# Designing an antibody Fv against an ACT domain-containing protein

The target is an ACT domain-containing protein from a Gemmatimonadota bacterium.

Target sequence: MSVPMAYALSLHVDQDLLALGRAIGELRRRNLKVSAITLGPGADAGQARLTVIVDADEGTVEMAMRKLLKVSGVRGAMRELQ

Starting Fv, numbered sequentially along each chain: VH: QVQLQESGPGLVKPSETLSLTCTVSGGSKSFRYQSWGWIRQPPGKGLEWIGSIRVLGGTSYNPSLKSRVTISVDTSKNQFSLKMNSMTAADTAVYYCARINFVALLPNETTLEIVFRYWGQGTLVTVSS VL: QSALTQPPSVSGAPGQRVAISCTGSSADSLGGSFVHWYQQLPRTAPKLLIYGGSFRLSGVPDRFSGSQSGTSASLVITGLQPEDEADYFCQSSDFSTNSQVFGTGTKVTVL

This is the structural model for those sequences.
């Protein structure tokens, strides 16, 4: 697929600045077009939910999800087409 | 807010074909890139996945139903449909349509998993003569 | 044949803890896949609560928690409330058949 669409990536990350920085750095390394970043409380006190709105084709978003899961402190990801 | 609504006949005669339609609103500008599913629930019983479709990626079906099920999409109407041939009393159930989200989980070597994020309210289909 | 087995019912008084198991067959449907949990309130459609074994959706109370190990997964409800009375279903993928499998369902009764 080559058609860019807006996707919400909901990431479950450890609630610490290094984990958040690593997650944001991975988004930067993939040169994703990001229109919003929201940080909120996660499921547990030691976790955060990082929501990122990206504009990319489905294949690019899928690869980004897989790479984000390899980042230390990233526990899970859900994508939702906007 | 995404909303799904099933429509179709509530009564089907044995051996006939069930035809149901799910109409999607409230998030439909991306409709053709979404993934959709059908799930059914016999009264008082559990959930059974029937099948899923991606307009640009094809379909998958429950192996036990595959020979008599077809799921299709009409992007001009923001609708997707279920056809099920050769209905019997065992097919009496509430039929739900749903929208699929994809999840990537550790470990990351598996295929993406799916979840049924948004559901219609369901429609009861009774198979009776 | 990849049915996921759940207890038919569990019960508890308000404030108590209940646990619901979800056990895969030996066919690897759970061992290679994660478990997702749904709540179905009476006469309503199911609602996704937890995905990936343990990740709550936004808006789901933290008294709901999930865990997964081996061929088994668990949904725990602590501080049980009357509004938690519902049917609960697990779901996972069977990668060998490219299919989705739901558990047999558990009715939670609040005494």
């Amino acid at each position: 697929m080559s058609v860019p669409m807006a996707y919400a990536l909901s990431l479950h990350v450890d609630q610490d600045l290094l984990a958040l920085g690593r997650a944001i750095g991975e988004l930067r390394r993939r040169n994703l077009k990001v229109s919003a970043i929201t940080l909120g409380p996660g499921a547990d006190a030691g976790q955060a939910r990082l929501t990122v709105i990206v504009d990319a084709d489905e294949g690019t978003v899928e690869m980004a999800m897989r790479k984000l899961l390899k980042v230390s402190g990233v526990r899970g990801a859900m994508r939702e087409l906007q | 807010q995404v909303q799904l609504q099933e429509s179709g006949p509530g009564l089907v005669k044995p051996s006939e074909t069930l035809s149901l339609t799910c109409t999607v609103s409230g998030g439909s500008k991306s409709f053709r890139y979404q993934s959709w599913g059908w799930i059914r629930q016999p009264p008082g019983k559990g959930l059974e996945w029937i099948g899923s479709i991606r307009v640009l990626g094809g379909t998958s079906y429950n192996p036990s139903l595959k020979s008599r099920v077809t799921i299709s999409v009409d992007t001009s109407k923001n609708q997707f449909s279920l056809k099920m041939n050769s209905m019997t009393a065992a097919d009496t159930a509430v039929y739900y349509c749903a929208r699929i989200n994809f999840v990537a989980l550790l470990p990351n070597e598996t295929t993406l998993e799916i979840v049924f994020r948004y559901w219609g309210q369901g429609t009861l289909v009774t198979v009776s003569s | 044949q990849s049915a996921l087995t759940q207890p038919p019912s569990v019960s508890g008084a308000p404030g108590q803890r209940v646990a619901i198991s979800c056990t895969g067959s030996s066919a690897d449907s759970l061992g290679g896949s994660f478990v997702h949990w749904y709540q179905q309130l009476p006469r309503t459609a199911p609602k996704l609560l937890i995905y990936g074994g343990s990740f709550r959706l936004s808006g789901v109370p933290d008294r709901f928690s999930g865990s997964q190990s081996g061929t088994s997964a668990s949904l725990v409800i602590t501080g049980l409330q009357p509004e938690d009375e519902a049917d609960y279903f697990c779901q996972s993928s069977d990668f060998s058949t490219n299919s989705q499998v739901f558990g047999t369902g558990t009715k939670v009764t609040v005494l």

Every structure and outcome here is a computed prediction, untested by experiment.

## The CDR-H3 loop

Does binding survive VH Ala104 to Leu intact? Yes, it is predicted to hold about steady. Alanine rests against the target's helix at Met65 and Leu69, while its backbone hydrogen-bonds to that of Ala77. Leucine keeps all this and reaches Arg66 too. The extra bulk fits but brings no clear benefit, so the starting design remains the baseline.

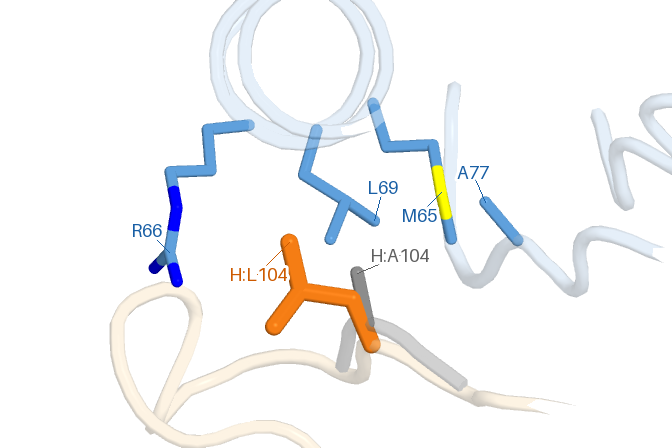
VH Ala104 to Leu beside target Met65, Arg66, Leu69 and Ala77, with the old side chain gray, the new one orange and the target's residues blue. Throughout, dashed lines are the polar contacts of just the one model drawn; the discussion ignores those that don't recur across predictions.

What is the best estimate for VH Asn101 to Trp together with VH Ala104 to Met? Binding weakens, by this estimate. Asn101 lies against the target's Met78 and Glu80, where a bulky indole may not fit. But the candidate has no reliable pose, and either mutation could be responsible. Both are dropped.

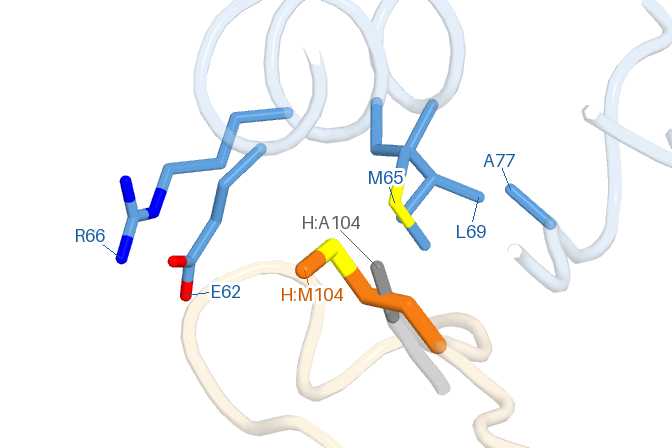
VH Ala104 to Met, with target Glu62, Met65, Arg66, Leu69 and Ala77.

Does VH Val103 to Tyr tend to improve or spoil binding? It tends to spoil it in the prediction. Valine touches the target's Met78, and the residues on either side of it make backbone hydrogen bonds to the target's strand. A large ring might disturb that close pairing, though the tyrosine version cannot be placed with confidence. Valine stays.

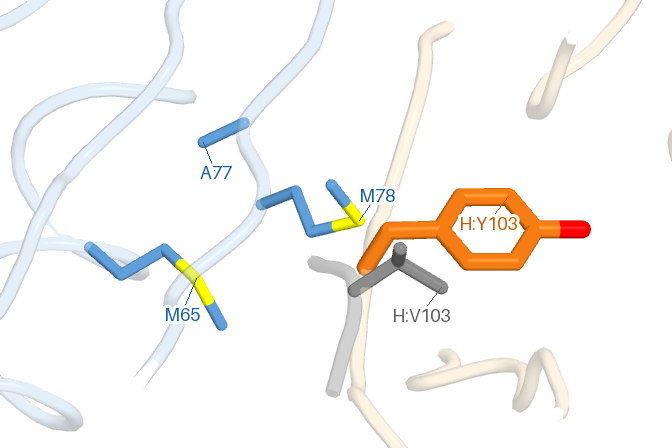
VH Val103 to Tyr, with target Met65, Ala77 and Met78.

Does VH Leu112 to Ile compromise binding? Yes, predicted binding is compromised. Leucine leans on Glu62 in the target's helix. Isoleucine is just as large and greasy but branches nearer the backbone, which may suit the loop less well. With no dependable pose to check that against, the cause is uncertain. The baseline keeps leucine.

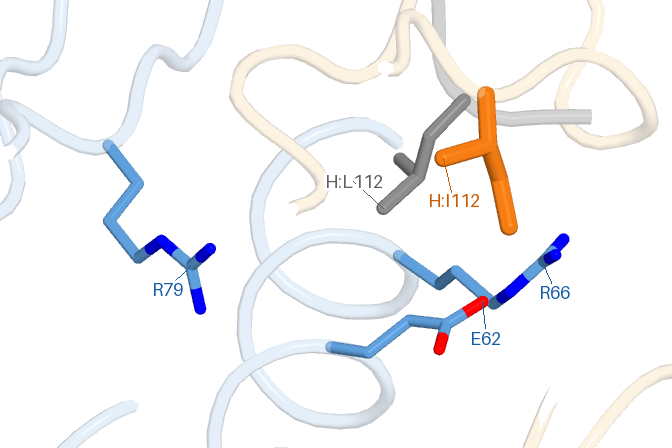
VH Leu112 to Ile, with target Glu62, Arg66 and Arg79.

## The light chain around CDR-L2

Is VL Ser58 to Asp a gain or a loss? Seemingly neither: the prediction is a wash. Serine only grazes the target's Arg49, whereas aspartate settles against it and forms a salt bridge. Such a pair may gain little more than it pays to shed water. The mutation is not carried forward.

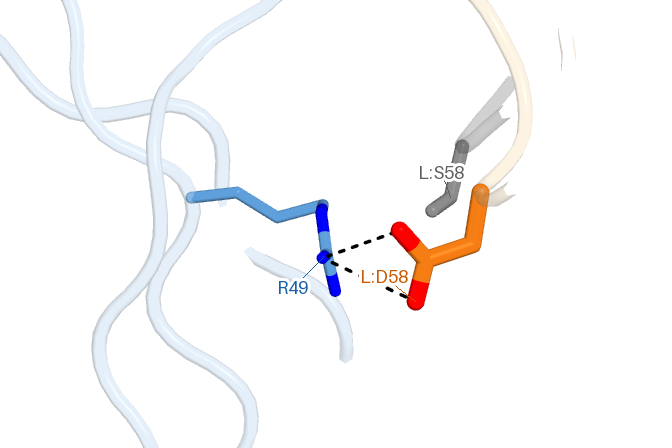
VL Ser58 to Asp, with target Arg49.

Does binding come through VL Arg56 to Phe intact? No, it is predicted to weaken. Arginine lies against Ala43 in a target loop and hydrogen-bonds to its backbone, while the arginine's own backbone bonds to target Arg49. A phenyl ring cannot supply a side-chain hydrogen bond, which may explain the loss, although the new pose is unresolved. Arginine stays.

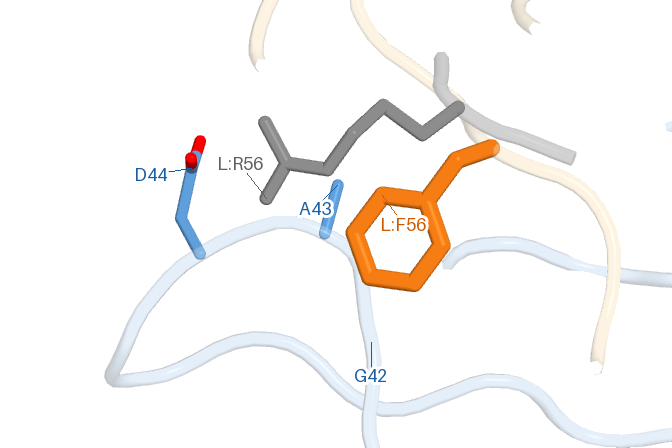
VL Arg56 to Phe, with target Gly42, Ala43 and Asp44.

## Along the target's strand

Does VH Leu106 to Ala strengthen, weaken or preserve binding? It strengthens it, by the computed estimate. Leucine contacts the target's Leu69 and Arg75. Alanine gives up Leu69, stays against Arg75 and gains a backbone-to-backbone hydrogen bond with it. The smaller side chain probably lets the loop draw closer and extend its pairing with the strand. This candidate becomes the baseline.

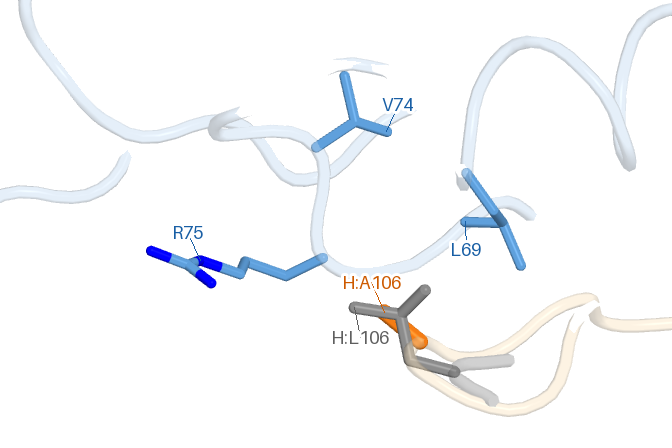
VH Leu106 to Ala, with target Leu69, Val74 and Arg75.

## CDR-H1 and its neighbors

Do VH Tyr33 to Val and VH Arg54 to Tyr together improve or spoil binding? They are predicted to spoil it badly. In the baseline, Tyr33 covers the target's Met5, and Arg54 forms salt bridges with Glu58 and Glu62, despite sitting near the like-charged Arg79. The candidate shrinks a hydrophobic contact surface and removes a positive charge at once. No trustworthy pose emerges and the blame cannot be divided, so neither mutation is kept.

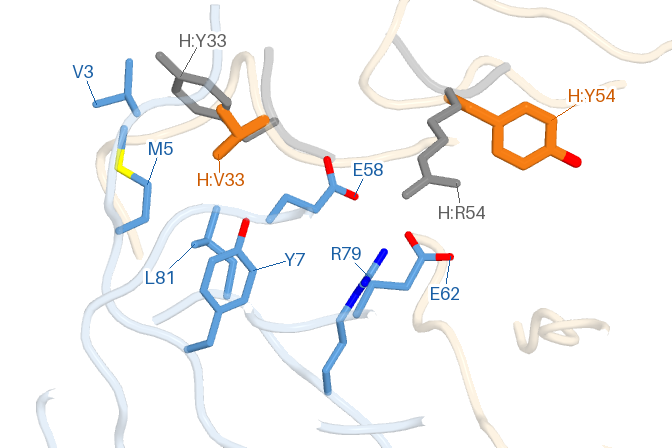
VH Tyr33 to Val and VH Arg54 to Tyr, with target Val3, Met5, Tyr7, Glu58, Glu62, Arg79 and Leu81.

Is binding compromised by VH Ser30 to Arg? No, it is expected to stay about the same. Serine touches the target's Leu81, and the longer arginine reaches Met5 as well. Meanwhile VH Arg54 loses its salt bridge to target Glu62. The changes may offset each other, and the baseline keeps serine.

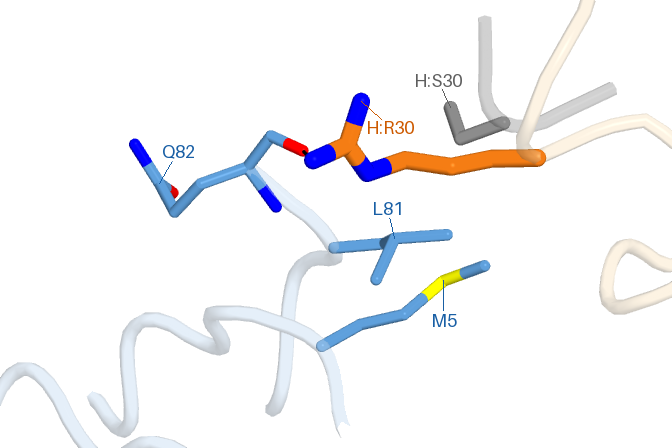
VH Ser30 to Arg, with target Met5, Leu81 and Gln82.

Is the pairing of VH Tyr33 to Asp with VH Leu112 to Asn a gain or a loss? Seemingly a loss for predicted binding. Tyr33 sits on the target's Met5 and Leu112 on Glu62, and both give way to small polar residues. Lost nonpolar surface is a plausible cause, but the pose is uncertain and neither mutation is isolated. Both are set aside.

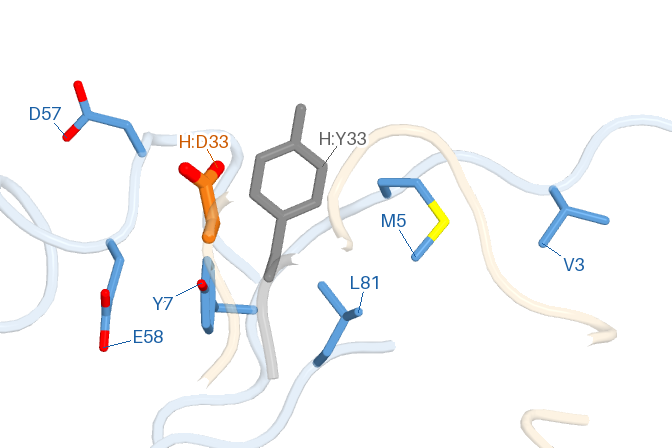
VH Tyr33 to Asp, with target Val3, Met5, Tyr7, Asp57, Glu58 and Leu81.

## Where the heavy chain meets the helix

Does binding survive VH Leu105 to Ile? Yes, and it is predicted to improve. Either side chain only brushes the target's Leu69, Arg75 and Gly76, so local contacts do not explain the result. The differences lie elsewhere: VH Asn101 comes against target Glu80, VH Glu109 against Leu69 and VL Tyr51 against His12, while VH Arg54 lets go of Glu62. Isoleucine may subtly reshape the loop. It joins the baseline.

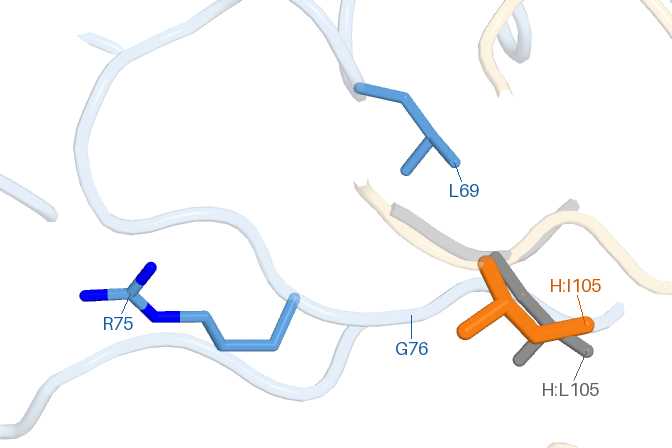
VH Leu105 to Ile, with target Leu69, Arg75 and Gly76.

What is the best estimate for VH Ser35 to Tyr? Binding strengthens greatly, by this estimate. Serine has no lasting contact with the target. Tyrosine reaches Glu58 on the helix, lying against it and forming a hydrogen bond, and VH Ser30 gains a hydrogen bond to the backbone of target Gln82. Tyrosine seems to suit this gap because its ring spans the distance and its hydroxyl can partner a carboxylate. This is the new baseline.

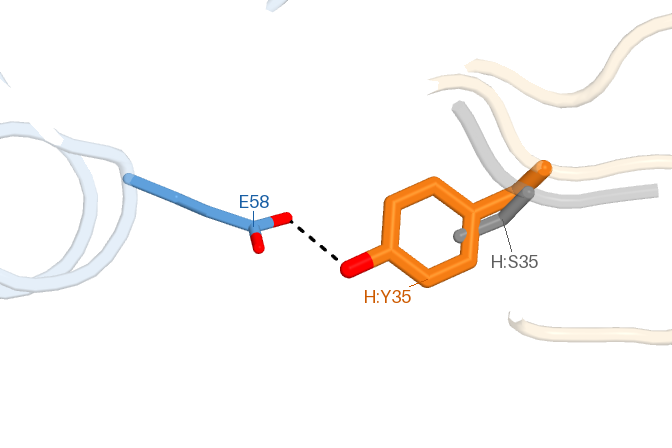
VH Ser35 to Tyr, with target Glu58.

Does VH Ala104 to Thr tend to help or harm binding? It does great harm in the prediction. In this baseline, alanine's only steady contact is its backbone hydrogen bond with target Ala77. Threonine keeps that and touches Leu69, but VH Leu112 loses its contact with target Met65. A polar group branching right beside the backbone may sit poorly in this hydrophobic spot. The mutation is dropped.

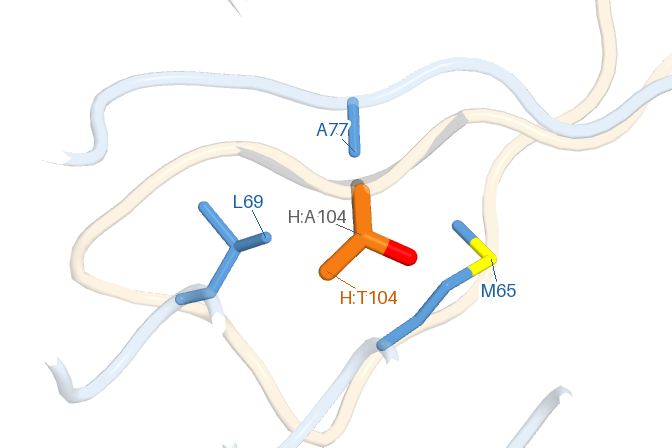
VH Ala104 to Thr, with target Met65, Leu69 and Ala77.

Does VH Ala104 to Leu compromise binding on the current baseline? No, predicted binding is essentially unchanged. Leucine again adds contact with the target's Met65, Arg66 and Leu69 and preserves the backbone bond to Ala77, while VH Ser30 loses its bond to target Gln82. The spot appears to accept leucine without needing it, so alanine stays.

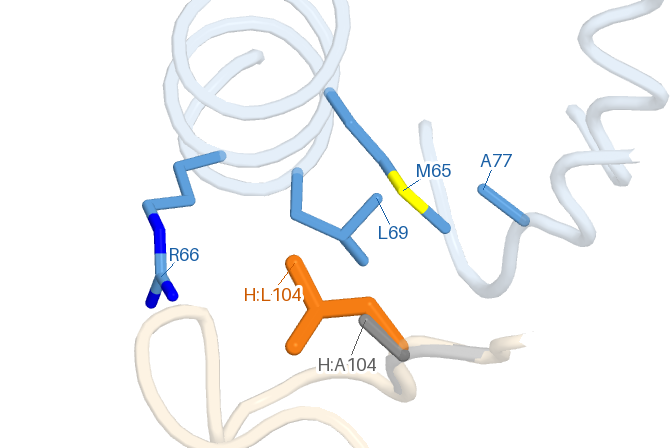
VH Ala104 to Leu, with target Met65, Arg66, Leu69 and Ala77.

## The face of the target's sheet

Is VL Phe55 to Gln a gain or a loss? Seemingly a large loss, as computed. Phenylalanine lies across the target's His12, Arg75 and Gly76. Glycine's lack of a side chain leaves a flat surface that suits a ring. Glutamine merely skims Arg49 and Met78, and the Fv adopts a different pose, suggesting that the ring helps fix its orientation. Phenylalanine stays.

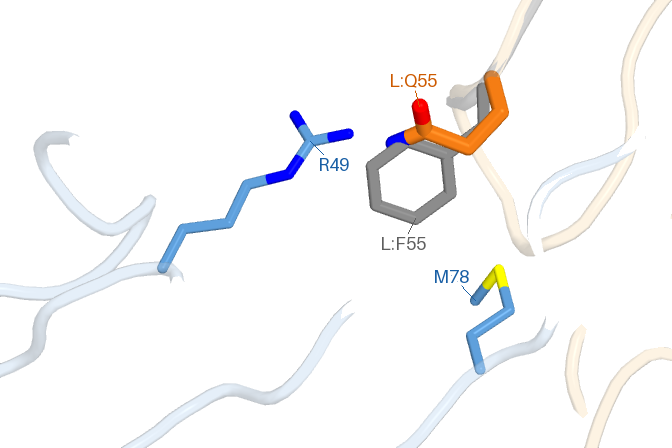
VL Phe55 to Gln, with the old binder laid onto the new pose and target Arg49 and Met78 shown.

## CDR-H3 between strand and helix

Does binding survive VH Arg99 to Ser combined with VH Ala104 to Leu? Yes, and the prediction improves. Ser99 gives up the arginine's salt bridge with target Glu80 and makes no steady contact, but VH Arg117 takes over that bridge. Leu104 adds its familiar contacts with target Met65, Arg66 and Leu69.

Leucine alone made little difference on this same baseline, which points to Ser99 or to the combination, since serine is not tested by itself. Perhaps Arg117 is the better-placed partner for Glu80. Both mutations enter the baseline.

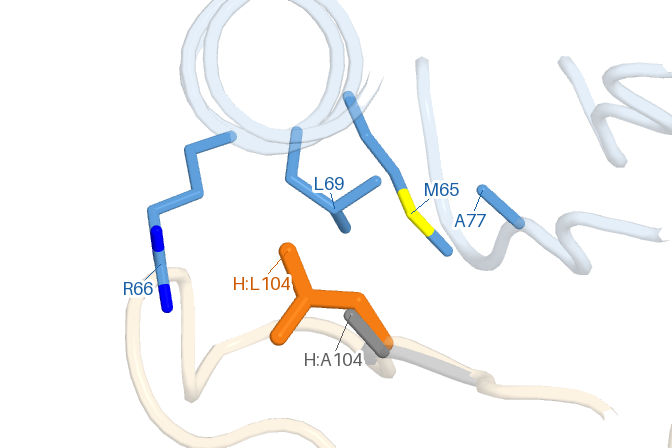
VH Ala104 to Leu, with target Met65, Arg66, Leu69 and Ala77.

Does VH Leu104 to Phe strengthen, weaken or preserve binding? It weakens it sharply, by the computed estimate. Phenylalanine retains the target's Met65 and Leu69 and the backbone bond to Ala77, but loses Arg66. Around it, VH Asn101 loses its hydrogen bond to target Glu80, VH Glu109 leaves Leu69 and VH Leu112 leaves Glu62.

A new hydrogen bond from the VH Glu109 backbone to target Arg66 and a salt bridge from VL Arg56 to target Asp44 do not compensate. The rigid ring is probably too bulky and displaces the loop. Leucine stays.

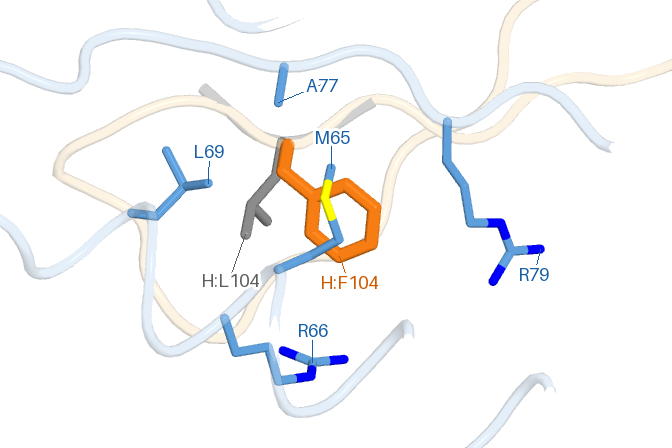
VH Leu104 to Phe, with target Met65, Arg66, Leu69, Ala77 and Arg79.

Does VH Leu112 to Trp tend to improve or spoil binding? It seems to do neither in the prediction. Leucine contacts the target's Glu62 and Met65, and tryptophan extends the footprint to Arg66 and Arg79. There appears to be room here, which suggests that isoleucine's earlier trouble was shape rather than size. The broader contact brings no clear gain, so leucine remains.

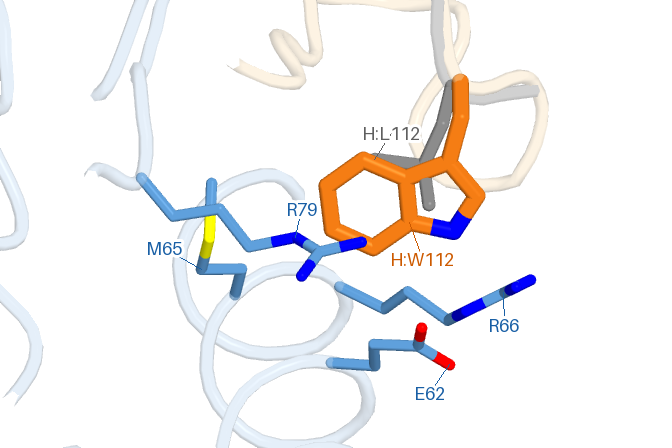
VH Leu112 to Trp, with target Glu62, Met65, Arg66 and Arg79.

## What this target wants from a binder

The best design overall carries five VH mutations: Ser35 to Tyr, Arg99 to Ser, Ala104 to Leu, Leu105 to Ile and Leu106 to Ala. Its modelled interface is confident, and it is predicted to bind far better than the starting Fv.

Its sequence: VH: QVQLQESGPGLVKPSETLSLTCTVSGGSKSFRYQYWGWIRQPPGKGLEWIGSIRVLGGTSYNPSLKSRVTISVDTSKNQFSLKMNSMTAADTAVYYCASINFVLIAPNETTLEIVFRYWGQGTLVTVSS VL: QSALTQPPSVSGAPGQRVAISCTGSSADSLGGSFVHWYQQLPRTAPKLLIYGGSFRLSGVPDRFSGSQSGTSASLVITGLQPEDEADYFCQSSDFSTNSQVFGTGTKVTVL

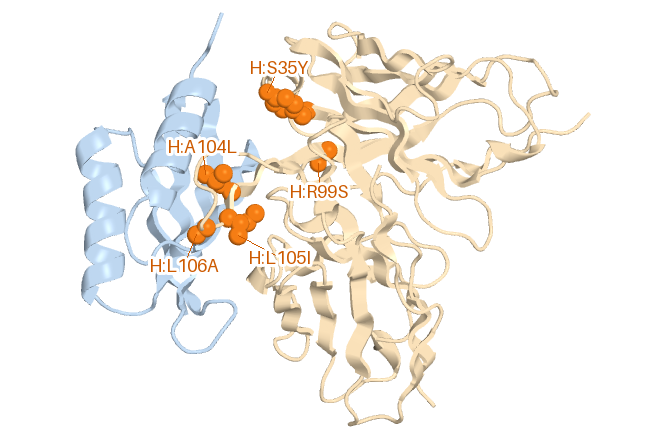
The whole final complex, with the target pale blue, the binder pale orange and the side chains that differ from the start as orange spheres.

The predictions favor a CDR-H3 that pairs with the target's strand backbone to backbone, with VH Phe102, Leu104 and Ala106 meeting target Arg79, Ala77 and Arg75. Side chains along this stretch need to fit closely: valine over tyrosine at VH 103, isoleucine over leucine at 105 and alanine over leucine at 106. VH 104, facing target Met65 and Leu69, accepts alanine or leucine, while VH 112 accepts leucine or tryptophan against the helix.

They also favor well-placed partners for the target's glutamates. VH Tyr35, the largest single-step gain, joins VH Arg54 at target Glu58. VH Asn101, Arg117 and Tyr118 surround target Glu80, with no need for arginine at VH 99. In VL, the predictions favor phenylalanine at 55 over target His12 and Gly76, and arginine at 56 to bond with the backbone of target Ala43. VH Tyr33, on target Val3 and Met5, is sensible to keep, though it is only ever changed alongside another residue.

The computed outcomes argue against threonine or phenylalanine at VH 104, isoleucine at VH 112, and giving up the ring at VL 55 or the hydrogen-bonding side chain at VL 56. They give little reason to add contacts for their own sake, since a new salt bridge or a larger footprint often leaves predicted binding where it was.